The target is an FCP1 homology domain-containing protein from Candidatus Levybacteria. Its binding site spreads over helices, loops and part of a strand, with a few hydrophobic side chains set among many charged ones.

Target sequence: MKYQKIILFDIDYTLFNTDVFKQTDLKKHSVYDEVNNVLKELGKVGILGIFSEGDLEFQKNKLFRTDIQKHFLKAHMHITEKKEKILKKVLRKYKDKKVFLIDDKLSILHLAKTISPSLFAIWVKRGMYAKNQKPIPEFKPDTEVENLKEIIPIILNS

The starting design is a two-helix minibinder of 66 residues: NRMAEEIEAMLRRIFRAIQRLERRKNALEAQEDDEARREERDAIQRILAALYRLHTRLLNAEERLQ

Here is the predicted structure of the unmutated complex.
Amino acid sequence: MKYQKIILFDIDYTLFNTDVFKQTDLKKHSVYDEVNNVLKELGKVGILGIFSEGDLEFQKNKLFRTDIQKHFLKAHMHITEKKEKILKKVLRKYKDKKVFLIDDKLSILHLAKTISPSLFAIWVKRGMYAKNQKPIPEFKPDTEVENLKEIIPIILNS
Amino acid sequence: NRMAEEIEAMLRRIFRAIQRLERRKNALEAQEDDEARREERDAIQRILAALYRLHTRLLNAEERLQ
């Protein structure tokens, strides 16, 4: 039996080019080069969602100004001030689905796998948090990627 | 125009405040955790959330003037 795929993206350093945004005093909103194509292709095989930390209005504006908000239904946008506090509730919503979680922070992927061992954890090694990340003892994500282009074959073949 | 120039000045002041608070928050995270530091970090986070929200609203308002 094949489960419906739920693909949850972080915003910063995953979809949204946070370094350019910071370098331009929070004025230039852009996504990484591969993002539009990745969202288009993965939207054919799964439900696209957001799992992001920050102020709701501020984070939604990043999706709006970059014209990627249209890929995400409101029901699948989980924007919170603290990911750890809602993660269990978010995963319970998708208990009957194949969940892919894409994030630049290894700690949230670790917690997600602890709560739901069947979750597919993808670490995108991009930006300051990934660059400064120390190994977490006895934890490895299911895969590590340098950019989101790499996740297409992984998710399509799952 | 004068309104757009005033919004730009506010955005710069908000950005500088955000930078200062982010640096303070990072410094607290690098230190040993205790109740006082957790309380200060949480207060900073609430202020940052408000500043980011205000920045978004001002940036959108500036765009409408153009």

All structures and binding outcomes here are computed predictions, not measurements.

## Round 1: Arg53 to Met

Binder Arg53, on the second helix, lies against target Asp55 and Glu57 and forms a salt bridge with the former. The modeled complex suggests that a swap to Met greatly loosens binding. No reliable pose emerges, plausibly because a neutral chain cannot complement this acidic patch.

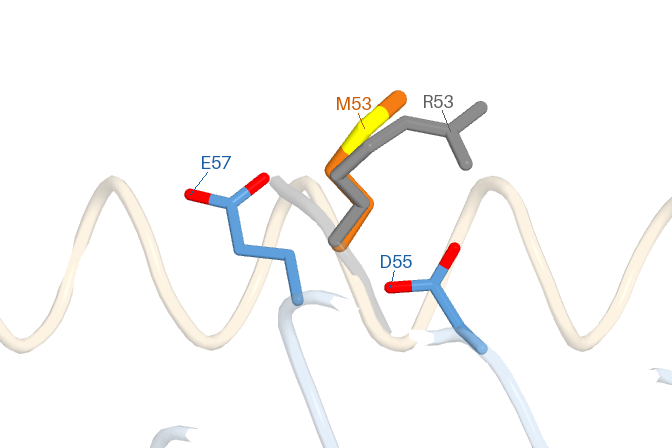
Arg53 to Met beside target Asp55 and Glu57, with the old side chain gray, the new one orange and target residues blue. In every panel, a dashed line is a polar contact in that particular model; the description keeps to bonds found in a majority of the models.

## Round 2: Thr56 to Gln

One turn along, binder Thr56 touches target Asn61. Putting Gln here should make binding weaker. The binder's placement becomes uncertain; a longer polar side chain may fit this spot poorly.

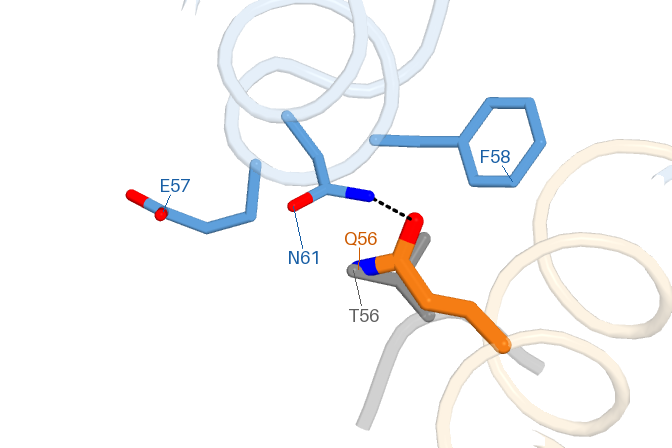
Thr56 to Gln, with target Glu57, Phe58 and Asn61.

## Round 3: Arg57 to Tyr

Binder Arg57 forms a salt bridge with target Glu57. Carrying Tyr instead, the modeled complex appears less stable than the starting one. Tyr cannot supply the charge, but without a dependable pose that explanation is tentative.

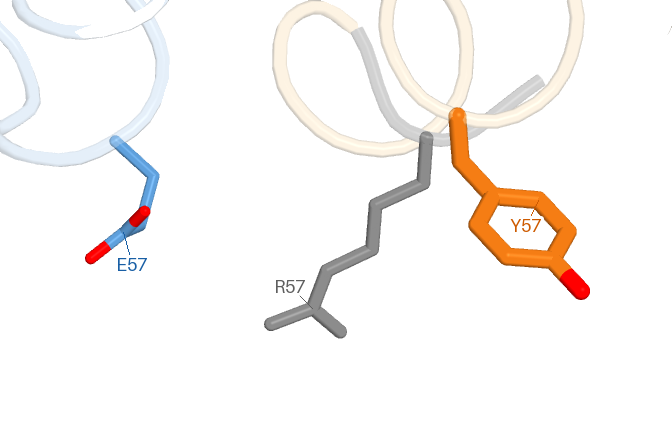
Arg57 to Tyr, with target Glu57.

## Round 4: His55 to Met

Binder His55 rests on target Leu26. The model suggests that a swap to Met loosens binding sharply. The new contacts cannot be trusted, though a flexible chain may substitute poorly for a compact, polar ring.

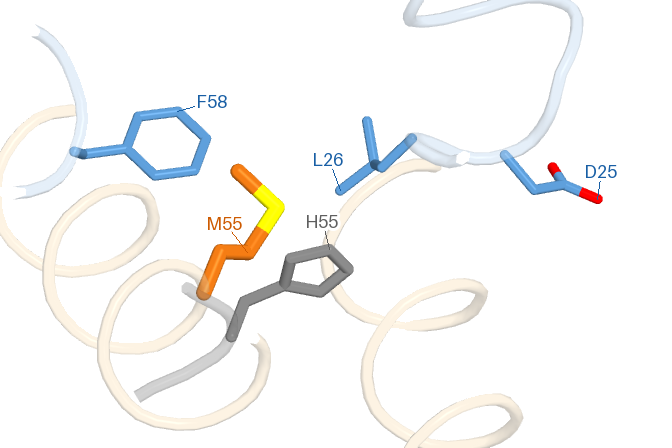
His55 to Met, with target Asp25, Leu26 and Phe58.

## Round 5: Tyr52 to Gln

Binder Tyr52 leans on target Phe58. Introducing Gln should make binding much tighter, and this variant becomes the current lead. Gln52 keeps the Phe58 contact and hydrogen-bonds to the backbone of target Asp55.

On the first helix, binder Phe15 and Glu22 now reach target Lys22, and binder Lys25 pairs with target Glu53, while binder Arg57 loses its packing against target Glu57. The slimmer amide probably lets both helices settle more favorably.

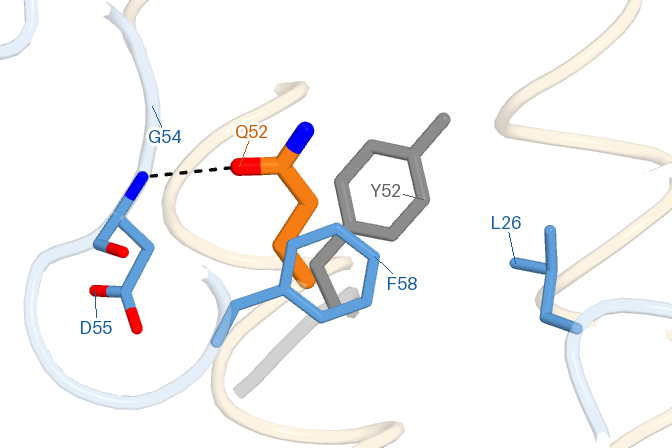
Tyr52 to Gln, with target Leu26, Gly54, Asp55 and Phe58.

## Round 6: Gln45 to Lys, Leu59 to Phe

On the second helix, binder Gln45 touches target Glu81, and binder Leu59 touches target Lys27 and Arg65. With Lys and Phe in their places, the modeled complex appears more stable than the current lead, and both swaps are kept.

Lys45 forms salt bridges with target Glu53 and Glu84 and lies against Lys82, while Phe59 adds target His29 to its neighbors. Binder Lys25 and Glu62 lose their bridges to target Glu53 and Lys27. Charge pairing and broader packing may both help, but this round cannot separate them.

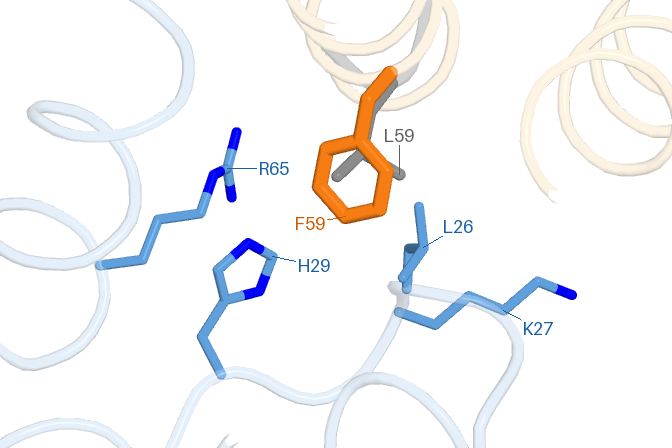
Leu59 to Phe, with target Leu26, Lys27, His29 and Arg65.

## Round 7: Asn1 to Ser

Asn1, at the binder's tip, has no lasting contact with the target. The modeled complex suggests that Ser leaves binding essentially unchanged, and the swap is not kept. Ser makes no lasting contact either, which likely explains the result.

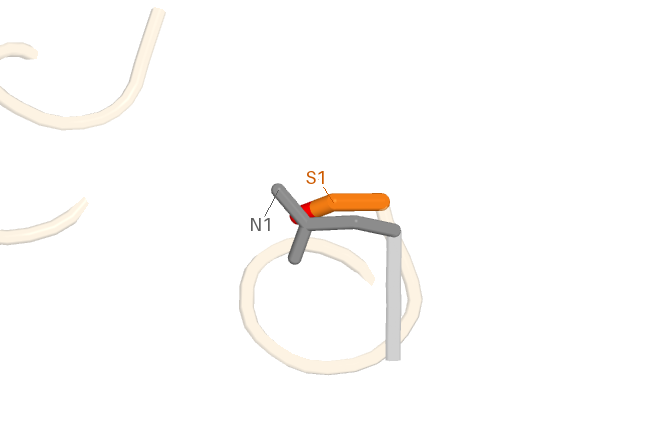
Asn1 to Ser, with no target residue near enough to show.

## Round 8: His55 to Phe

Binder His55 still rests on target Leu26. Replacing it with Phe should make binding weaker. Phe keeps that contact, but binder Arg57 loses its bridge to target Glu57. The size or polarity of His may matter more than aromaticity alone.

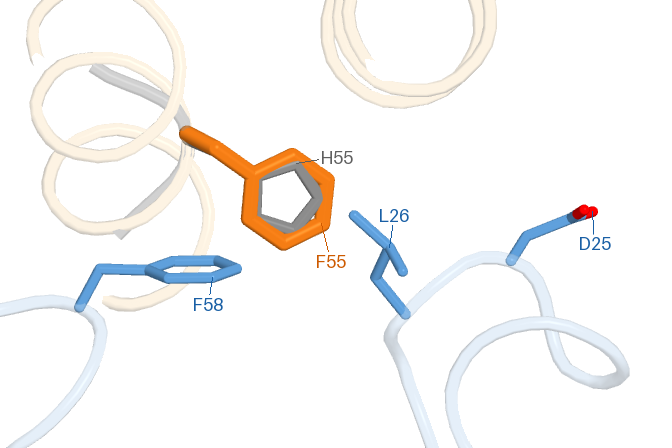
His55 to Phe, with target Asp25, Leu26 and Phe58.

## Round 9: His55 to Pro

The same binder His55, against target Leu26, now becomes Pro. The modeled complex appears far less stable than the current lead and has no well-defined arrangement. Pro lacks a backbone amide hydrogen and probably disrupts the second helix.

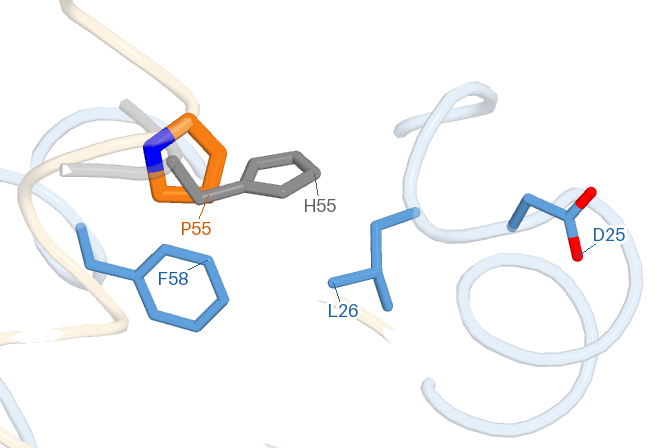
His55 to Pro laid onto the earlier design's pose, with target Asp25, Leu26 and Phe58.

## Round 10: Glu22 to Pro

Binder Glu22, in the first helix, pairs with target Lys22. The model suggests that a swap to Pro greatly loosens binding. The bridge disappears and binder Asn26 lets go of target Tyr129, although binder Gln19 now touches target Lys22. Lost charge and a distorted helix are both plausible causes.

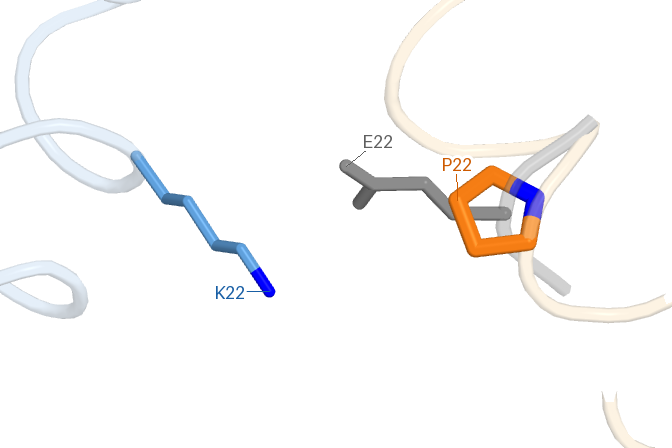
Glu22 to Pro, with target Lys22.

## Round 11: Asp42 to Ser

Binder Asp42, on the second helix, lies against target Lys82 in a salt bridge. Ser here should make binding much weaker. It still hydrogen-bonds to Lys82, but a neutral hydroxyl seems a poor replacement for a carboxylate.

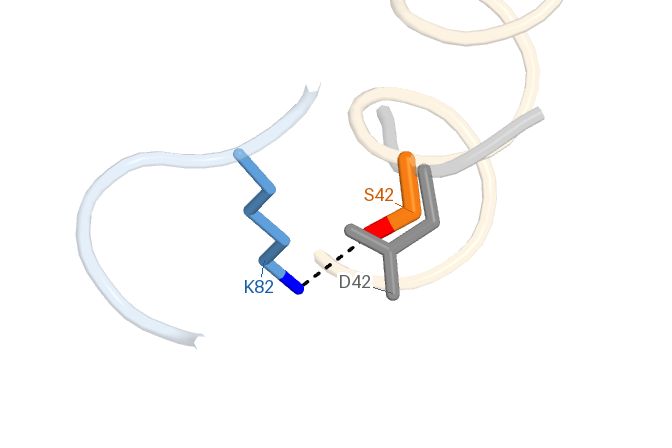
Asp42 to Ser, with target Lys82.

## Round 12: Phe59 to Tyr, Glu63 to Arg

Binder Phe59 sits among target Lys27, His29 and Arg65, and binder Glu63 pairs with that Arg65. Carrying Tyr and Arg, the modeled complex appears far less stable than the current lead. Tyr59 loses the Lys27 contact, and Arg63 brings positive charge close to Arg65. Poorer packing and repulsion could each contribute.

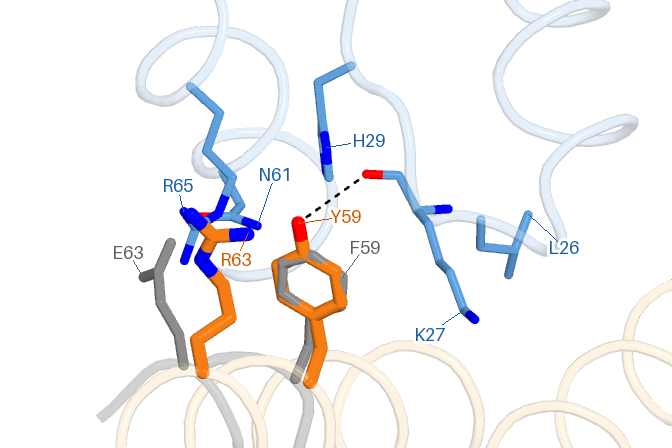
Phe59 to Tyr and Glu63 to Arg, with target Lys27, His29, Arg65 and their neighbors.

## Round 13: Asp42 to Gln, His55 to Ile

Binder Asp42 pairs with target Lys82, and binder His55 touches target Leu26. The model suggests that swapping them for Gln and Ile loosens binding severely. No trustworthy pose remains, so the blame cannot be divided between the missing charge and the missing ring.

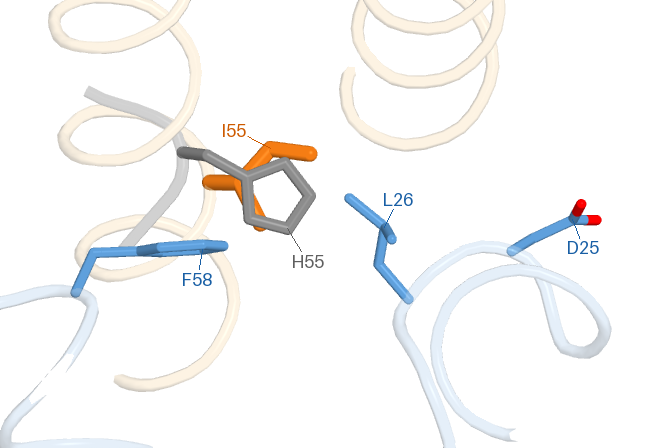
His55 to Ile, with target Asp25, Leu26 and Phe58.

## Round 14: Phe59 to Leu, Glu63 to Asn

Binder Phe59 and Glu63 both engage target Arg65, with the ring also reaching Lys27 and His29. Introducing Leu and Asn should make binding much weaker. Leu59 retains only Arg65, which Asn63 merely grazes. Reduced packing and the lost salt bridge may share the cost.

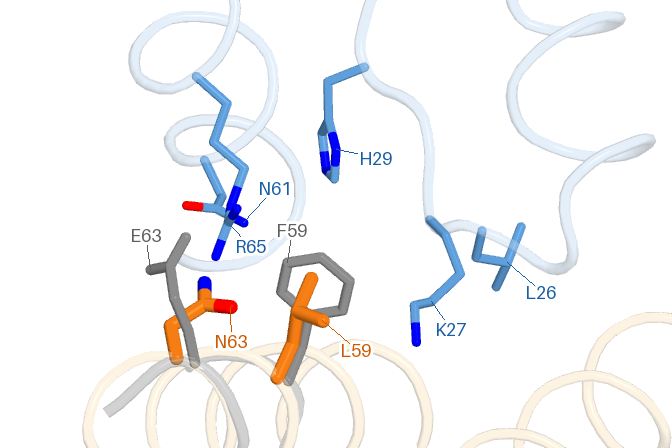
Phe59 to Leu and Glu63 to Asn, with target Lys27, His29, Arg65 and their neighbors.

## Round 15: Lys45 to Gln

Binder Lys45 bridges target Glu53 and Glu84. With the original Gln restored, the modeled complex appears less stable than the current lead. Gln only brushes target Glu53, Gly54 and Glu81, and binder Asn26 and Asp42 lose some packing. This single reversal indicates that Lys45 helps in its own right, probably through its charge.

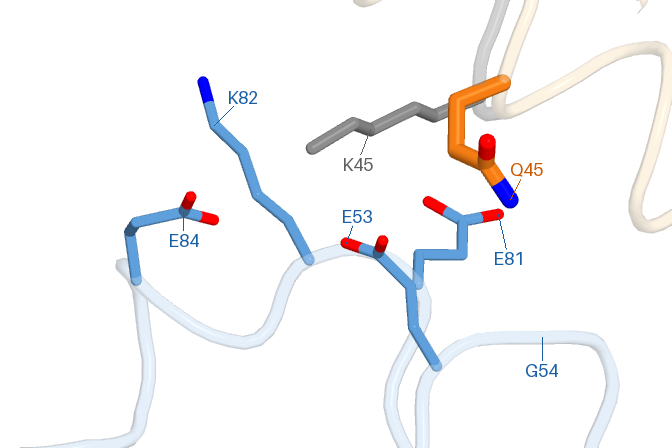
Lys45 to Gln, with target Glu53, Gly54, Glu81, Lys82 and Glu84.

## Round 16: Asn26 to Tyr, Glu63 to Lys

Binder Asn26 hydrogen-bonds to target Tyr129, and binder Glu63 pairs with target Arg65. The modeled complex suggests that Tyr and Lys together leave binding about the same, so the current lead stays. Tyr26 lies against target Met128 and Tyr129 and hydrogen-bonds to Asn132, while Lys63 scarcely reaches Arg65. A gain may offset a loss, or neither swap may matter much.

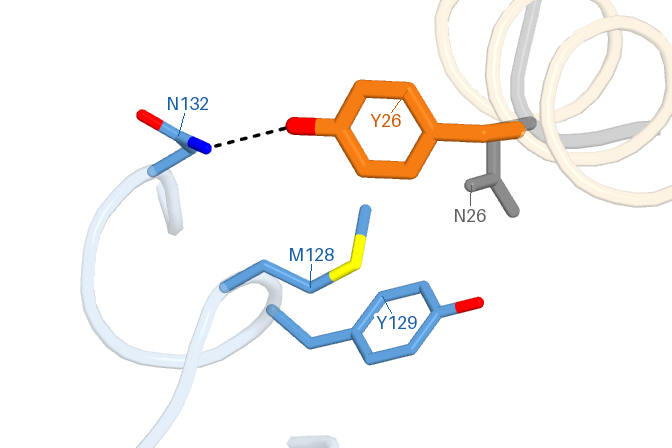
Asn26 to Tyr, with target Met128, Tyr129 and Asn132.

## Round 17: Thr56 to Leu

In the current lead, binder Thr56 touches target Glu57. Placing Leu here should make binding tighter, and the swap is kept. Leu56 spans target Glu57, Phe58 and Asn61, although binder Arg57 loses its salt bridge. Given the earlier result with Gln, the benefit likely comes from hydrophobic packing rather than length alone.

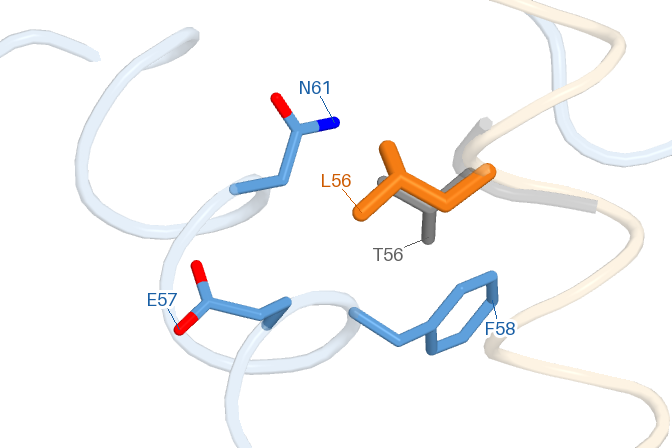
Thr56 to Leu, with target Glu57, Phe58 and Asn61.

## Round 18: Gln19 to Phe, His55 to Phe

Binder Gln19 has no persistent target contact, while binder His55 rests on target Leu26. Carrying Phe at both positions, the modeled complex appears far less stable than the current lead. Phe19 finds no partner, Phe55 keeps Leu26, and binder Phe15 slips off target Lys22. The direction agrees with round 8, but the contacts do not explain so large a loss.

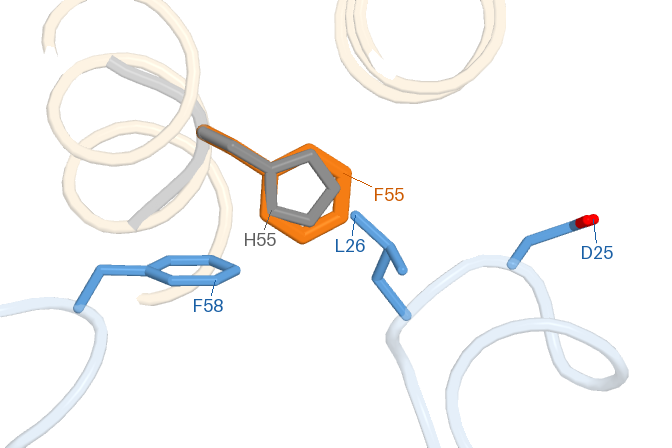
His55 to Phe, with target Asp25, Leu26 and Phe58.

## What the target favors

The best design is the lead from round 17, predicted to bind far more tightly than the start. It carries Gln45 to Lys, Tyr52 to Gln, Thr56 to Leu and Leu59 to Phe.

Final sequence: NRMAEEIEAMLRRIFRAIQRLERRKNALEAQEDDEARREERDAIKRILAALQRLHLRLFNAEERLQ

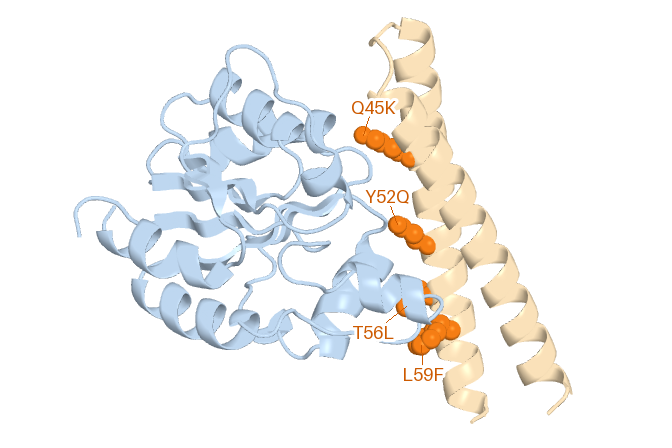
The final complex, with the target pale blue, the binder pale orange and side chains that differ from the start as orange spheres.

The predictions favor a second helix whose charges complement the target: binder Asp42 facing Lys82, Lys45 facing Glu53 and Glu84, and Arg53 facing Asp55. They also favor binder Gln52 for its hydrogen bond to the target backbone, compact His55 against target Leu26, and hydrophobic Leu56 against target Phe58. Binder Phe59 and Glu63 appear to suit the region around target Arg65, though neither is tested alone. On the first helix, Phe15 and Glu22 engage target Lys22, and Asn26 meets target Tyr129.

The predictions argue against Pro within either helix, against neutralizing binder positions 42, 45 or 53, against Gln at 56 or Tyr at 57, and against trading His55 for a hydrophobic side chain.